The target is an OB-fold domain-containing protein from Actinomycetes.

Target sequence: MSTPTLGPDPRPQLSPDSPTPKIKGWICEKCRHPLALPAPWCPLCHGALHDAQWGPSGRVWSSTVLRVPLPGRTPPLMLAYVDLDEGPRVLGHVSSEIVERLHVGERVTLVGASPDGDLLFATE

Starting minibinder: NKEEELKEKLKKLIEEFLKKFGVEKDESVKEMLRIFKKGYYVYAYEALSVLIFKKEDIEKEKQ

Structure prediction before any mutation:
């Protein structure tokens, strides 16, 4: 018996095969395009995809502090899109003692995922 | 119900963001709006917030 479910989770997942935090992903054998979400073939060139793991380190592409109350969240929230080293861009929550926007290019590292499935980063 | 109330609250906040920054045609924004419609309201709102503030930073640099 199935229950009503949401569509496919749009969030990257931690790799189940890594003893340290890494994101499960794929890379195109032909053009080397990295992915953090499953696909039947490369979205750029239709090449075959191979298993890959991304992170834990990356650089902030953009960041904001979100202060609006949201279910399951305790504002303020530090959020960033992170360019993982040689990998894809992913959204995550960032922990830091100082609550302010991170600078573009700032180093962050993946430390895990929340119970709700959000990626968690920390400043290096 | 509470899910529909959450959806409507977040939809209004997103519409205010989009109107303020004029970014409704951006492909990354459109993708997150599709994800919102699929039921991932909080995630899509968070992603949109970061995308929209990136656009604001770019506009400030044009001054």
């Amino acid at each position: 018996m199935s229950t009503p479910t949401l569509g496919p989770d749009p969030r990257p997942q931690l790799s189940p095969d890594s003893p340290t935090p890494k994101i499960k992903g794929w890379i195109c054998e032909k053009c080397r395009h990295p992915l953090a979400l499953p696909a039947p073939w490369c979205p750029l060139c239709h090449g075959a995809l191979h298993d890959a793991q991304w992170g834990p380190s990356g650089r902030v592409w953009s960041s904001t502090v979100l202060r609006v109350p949201l279910p399951g969240r305790t504002p303020p929230l530090m959020l960033a899109y992170v360019d993982l080293d040689e990998g894809p861009r992913v959204l995550g929550h960032v922990s830091s003692e100082i609550v302010e926007r991170l600078h573009v290019g700032e180093r962050v590292t993946l430390v895990g995922a929340s119970p709700d499935g959000d990626l968690l980063f920390a400043t290096e | 119900n509470k899910e529909e109330e959450l959806k409507e609250k977040l939809k209004k906040l997103i519409e205010e963001f989009l109107k303020k920054f004029g970014v409704e045609k951006d492909e990354s924004v459109k993708e997150m709006l599709r994800i919102f419609k699929k039921g991932y309201y909080v995630y899509a709102y968070e992603a949109l917030s970061v995308l929209i503030f990136k656009k604001e930073d770019i506009e400030k640099e044009k001054q």

Every structure and binding outcome described here was computed rather than measured.

Step 1 was K to F at position 38, in the binder's second helix, where the lysine only grazed target L6 and G7. Carrying it, the modelled complex appeared far more stable, and this variant became the parent. F38 lay against target G7 and P8, with a backbone hydrogen bond to G7. A flat ring probably suited this glycine and proline stretch better than a flexible, charged chain.

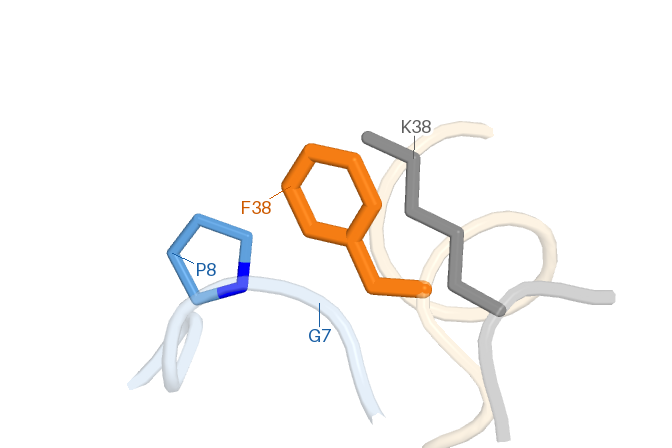
K to F at position 38 beside target G7 and P8, with the old side chain gray, the new one orange and target residues blue. Dashes in these pictures mark polar contacts in a single prediction; the text counts only contacts that most of the models share.

Step 2 combined F to L at position 38 with V to F at position 50, in helix 3. F38 had its new loop contacts, while V50 sat against target strand residues S62, L79 and Y81. The variant was predicted to bind far worse. No reliable pose emerged; crowding at 50 was plausible, but neither substitution was isolated.

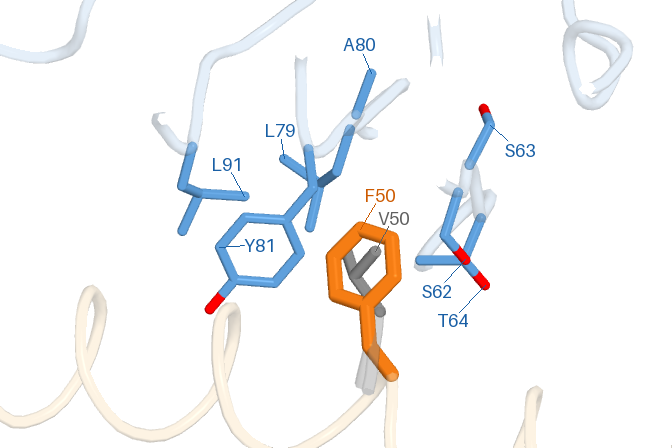
V to F at position 50, with target S62, L79 and Y81.

Step 3 was E to M at position 3, a helix 1 residue with no consistent target contact. The prediction was a large regression from the parent. The binder could not be placed with confidence, and the contacts did not explain why.

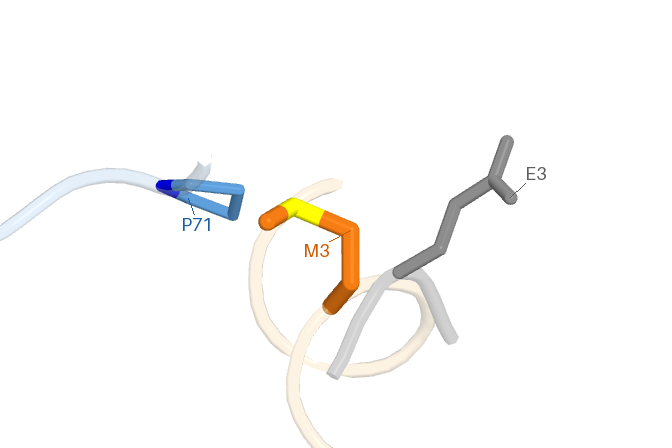
E to M at position 3, overlaid on the parent's pose, with target P71.

Step 4 paired A to W at position 47 with V to L at position 50, both of which had touched target Y81. With these introduced, predicted affinity fell sharply. There was no dependable pose, perhaps because the added bulk kept helix 3 off the strands.

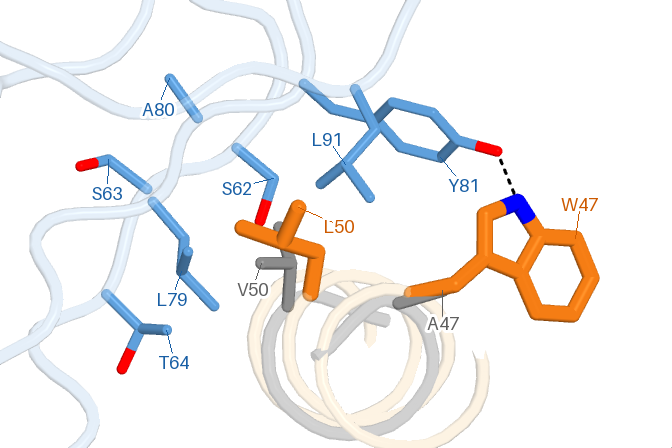
A to W at position 47 and V to L at position 50, with target S62, L79 and Y81.

Step 5 made E to I at position 46 and F to K at position 53. E46 had a salt bridge to target R73 and a hydrogen bond to H93, and F53 rested on target T64 and R101. The modelled complex appeared far less stable than the parent. The binder sat differently, with I46 brushing target L70 and K53 against P71. Losing the polar anchor or bringing a positive charge toward R101 could each have contributed.

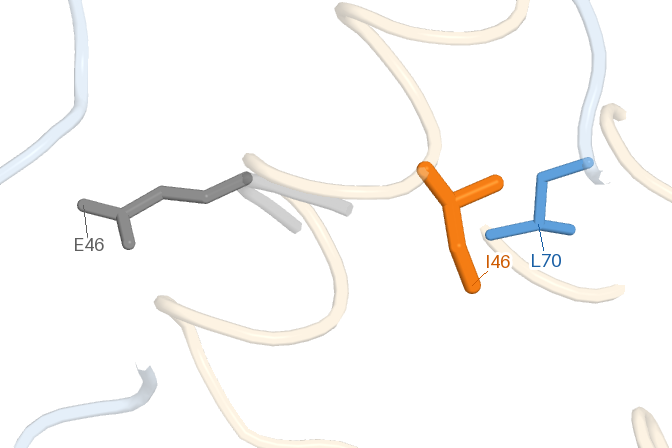
E to I at position 46 with target L70, the parent overlaid on the variant's pose.

Step 6 was I to W at position 35, where helix 2 met target P10. This variant was predicted to bind far worse. It gave no trustworthy pose, so there were no contacts to explain the loss.

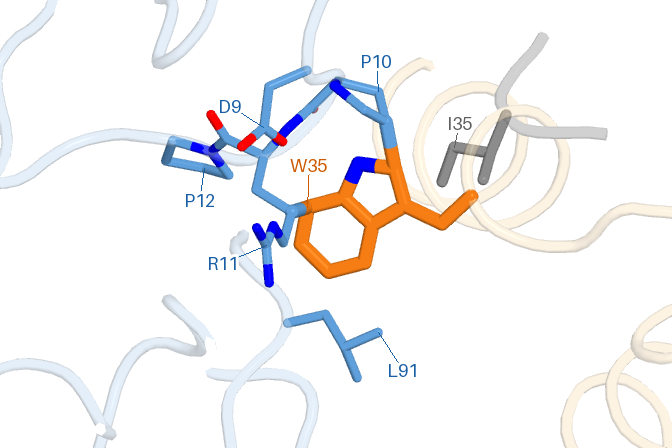
I to W at position 35, with target P10, R11 and L91.

Step 7 combined Y to D at position 45 with K to R at position 54. Y45 had covered target L66, V68 and L70, and K54 had hydrogen bonded to target W61 and S62. The computed result was a large regression, with the binder's placement uncertain. An acid facing that hydrophobic patch was a likely cost, though the arginine may also have mattered.

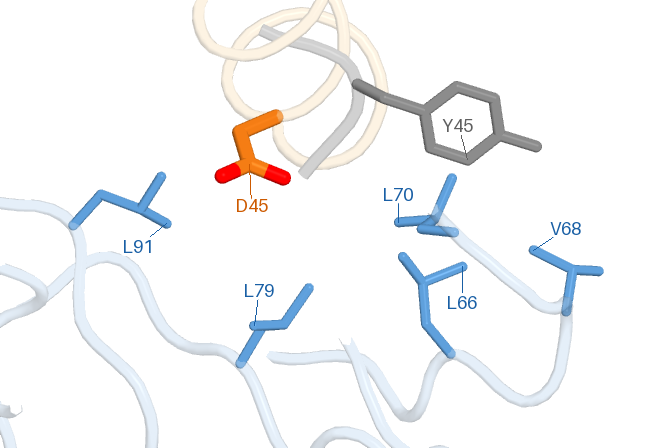
Y to D at position 45, overlaid on the parent's pose, with target L66, V68 and L70.

Step 8 made I to L at position 35 and L to R at position 51. I35 had touched target P10, and L51 the rings of target W61 and Y81. Predicted affinity fell steeply, and no convincing pose remained. Those rings may prefer a compact, nonpolar neighbour, but the two effects could not be separated.

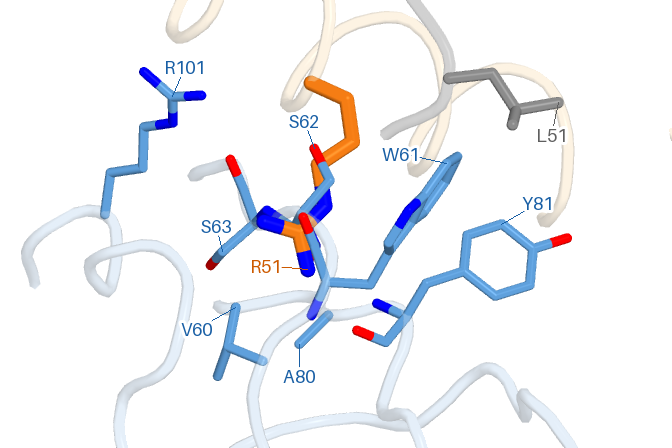
L to R at position 51, overlaid on the parent's pose, with target W61 and Y81.

Step 9 was F to D at position 53, replacing the ring against target T64 and R101. The modelled complex appeared more stable, and the substitution was carried forward. D53 kept both contacts and added a hydrogen bond to T64. A small acid probably matched the hydroxyl and nearby positive charge better than phenylalanine did.

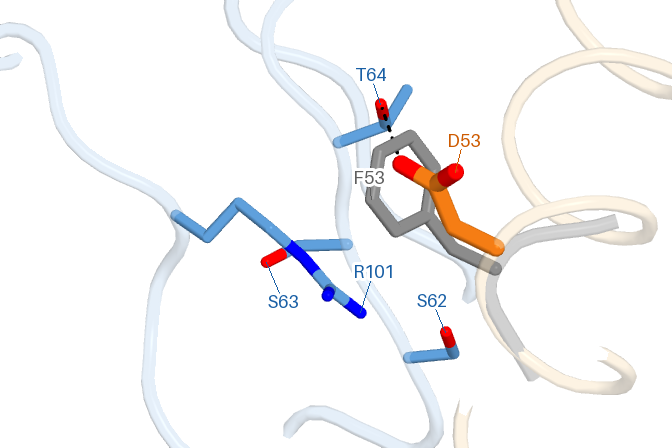
F to D at position 53, with target T64 and R101.

Step 10 paired I to W at position 35 with K to Y at position 55. I35 still touched target P10, while K55, in helix 3, had no regular partner. The variant was predicted to bind better and became the parent. W35 spanned target P10 and L91, and Y55 just reached W61. Binder S28 and E31 gained contacts with target Y81, while F38 lost its hold on G7 and P8. Since the same tryptophan fared badly in step 6, its effect apparently depended on context, perhaps D53 or Y55.

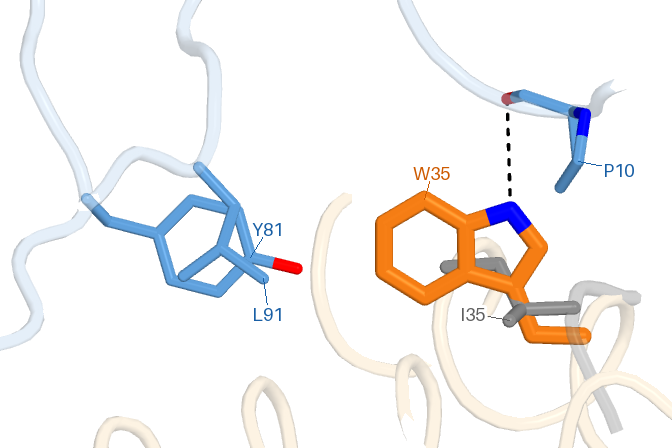
I to W at position 35, with target P10, Y81 and L91.

Step 11 was V to M at position 50, where valine touched target S62, T64, L79 and Y81. The prediction was a regression from the parent. Methionine reached target S63, A80 and L91, but binder S28 and E31 lost Y81, suggesting that the longer chain disturbed the neighbouring fit.

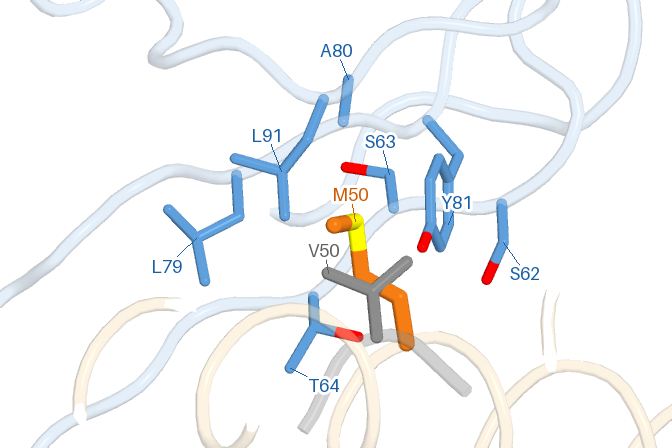
V to M at position 50, with target S62, L79, Y81 and L91.

Step 12 combined D to S at position 26 with Y to W at position 43. Loop residue D26 had a salt bridge to target R89, and Y43 lay on target P10 and R11, hydrogen bonding to the latter. Predicted affinity held steady, and the parent stayed. Both polar bonds disappeared, but W43 kept the packing, and extra contacts from binder W35 and V50 may have compensated.

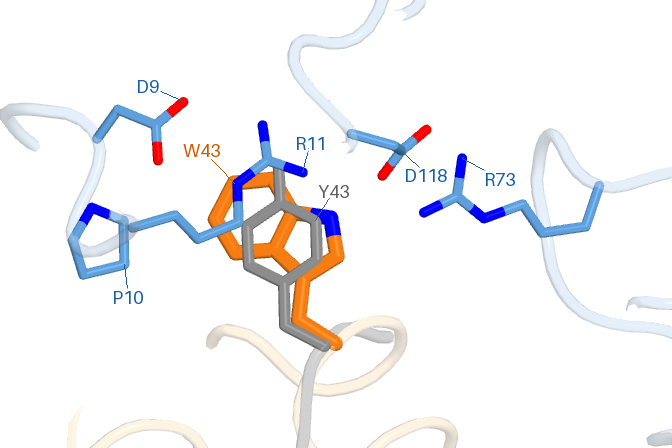
Y to W at position 43, with target P10 and R11.

Step 13 was F to V at position 38, where the ring by now only skimmed target L6. The modelled complex appeared about as stable as the parent, which was retained. V38 touched target P10. The ring seemed dispensable in this background, consistent with its earlier loss of contacts.

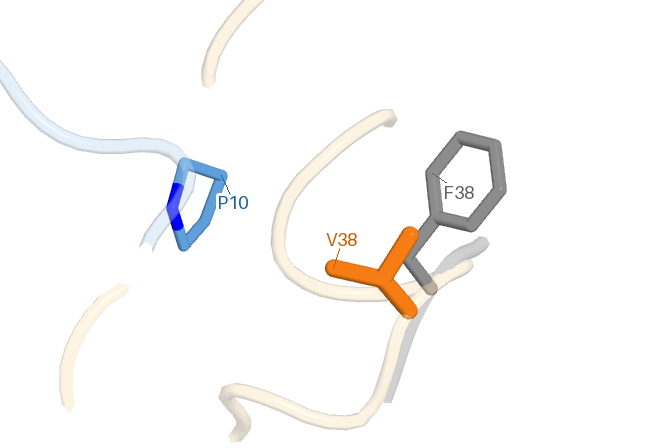
F to V at position 38, with target P10.

Step 14 was E to Y at position 46, where glutamate paired with target R73 and H93 but sat near the acidic D118. The variant was predicted to bind worse. Tyrosine hydrogen bonded to R73 and H93 and touched target L66, L70, L77, L79 and L91. That wider packing apparently did not repay the lost salt bridge and the contacts given up by binder V42 and S49.

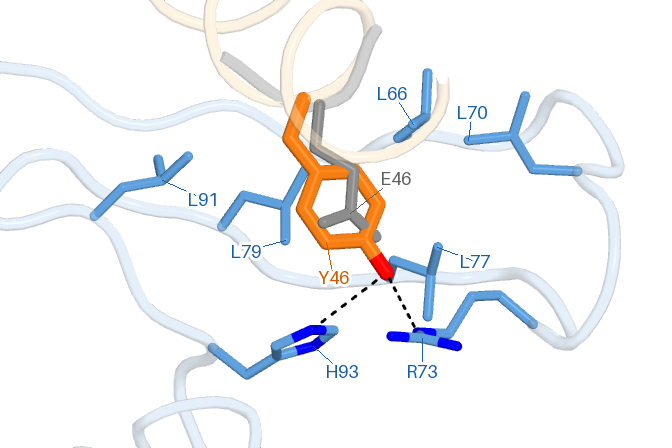
E to Y at position 46, with target R73, H93 and surrounding leucines.

Step 15 made L to N at position 6 and D to Q at position 53. Binder L6 had touched target P71, and in this parent D53 had a salt bridge to target R101 alongside its bond to T64. The prediction showed essentially no change, and neither substitution was kept. N6 had no lasting contact, while Q53 lost the salt bridge but kept the hydrogen bond, hinting that this bond mattered more than charge.

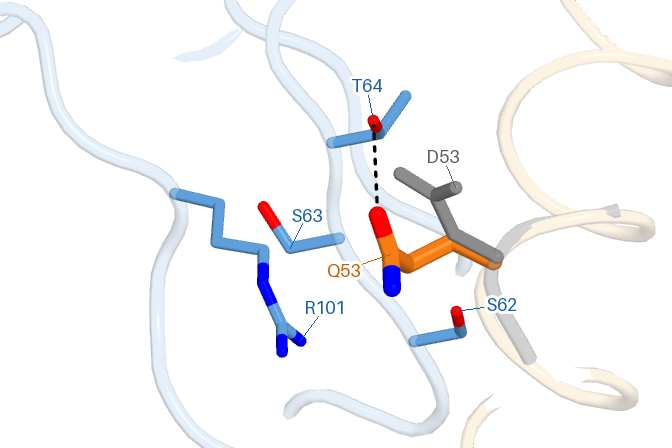
D to Q at position 53, with target T64 and R101.

Step 16 was Y to D at position 43, removing the ring from target P10 and R11. With it introduced, predicted affinity stayed level, and the parent was kept. D43 formed a salt bridge with R11, possibly offset by the lost P10 packing and the nearby negative charge of target D118.

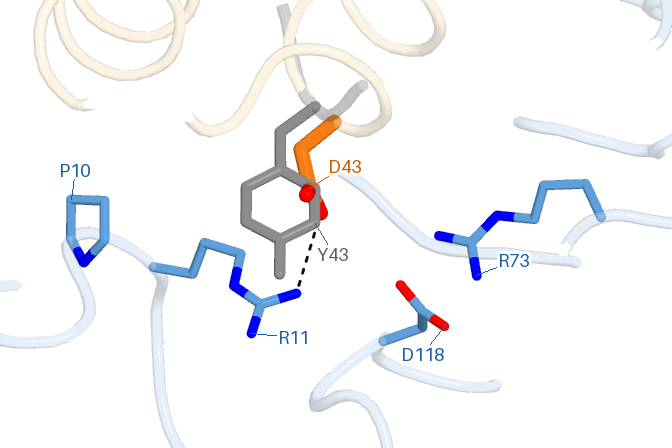
Y to D at position 43, with target P10, R11 and D118.

The best design overall came from step 10 and was predicted to bind far better than the start. It carried W35, F38, D53 and Y55.

Final sequence: NKEEELKEKLKKLIEEFLKKFGVEKDESVKEMLRWFKFGYYVYAYEALSVLIDKYEDIEKEKQ

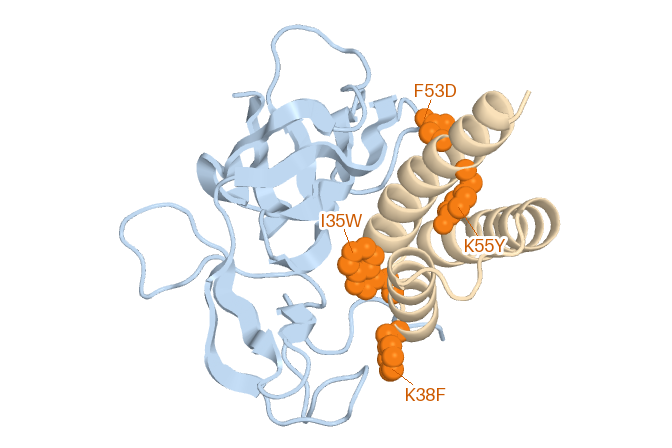
The final complex, with the target pale blue, the binder pale orange and side chains that differ from the start as orange spheres.

For this target, the predictions favored helix 3 lying closely along the strands, with small residues at 47 and 50, hydrophobic surfaces at 45 and 51, and K54 reaching the backbone of target W61. They favored glutamate at 46 for target R73 and H93, and a hydrogen-bonding aspartate or glutamine at 53 beside target T64 and R101. The target's proline-rich N-terminal loop was met by binder Y40, a hydrophobic residue at 38 and, in a suitable background, W35, while position 43 accepted either an aromatic ring or an acid.

The predictions argued against enlarging V50 or trading the E46 charge for more packing. Bulk at 47, charge at 45 or 51, and lysine at 53 also looked worth avoiding, though each was tested only alongside another substitution.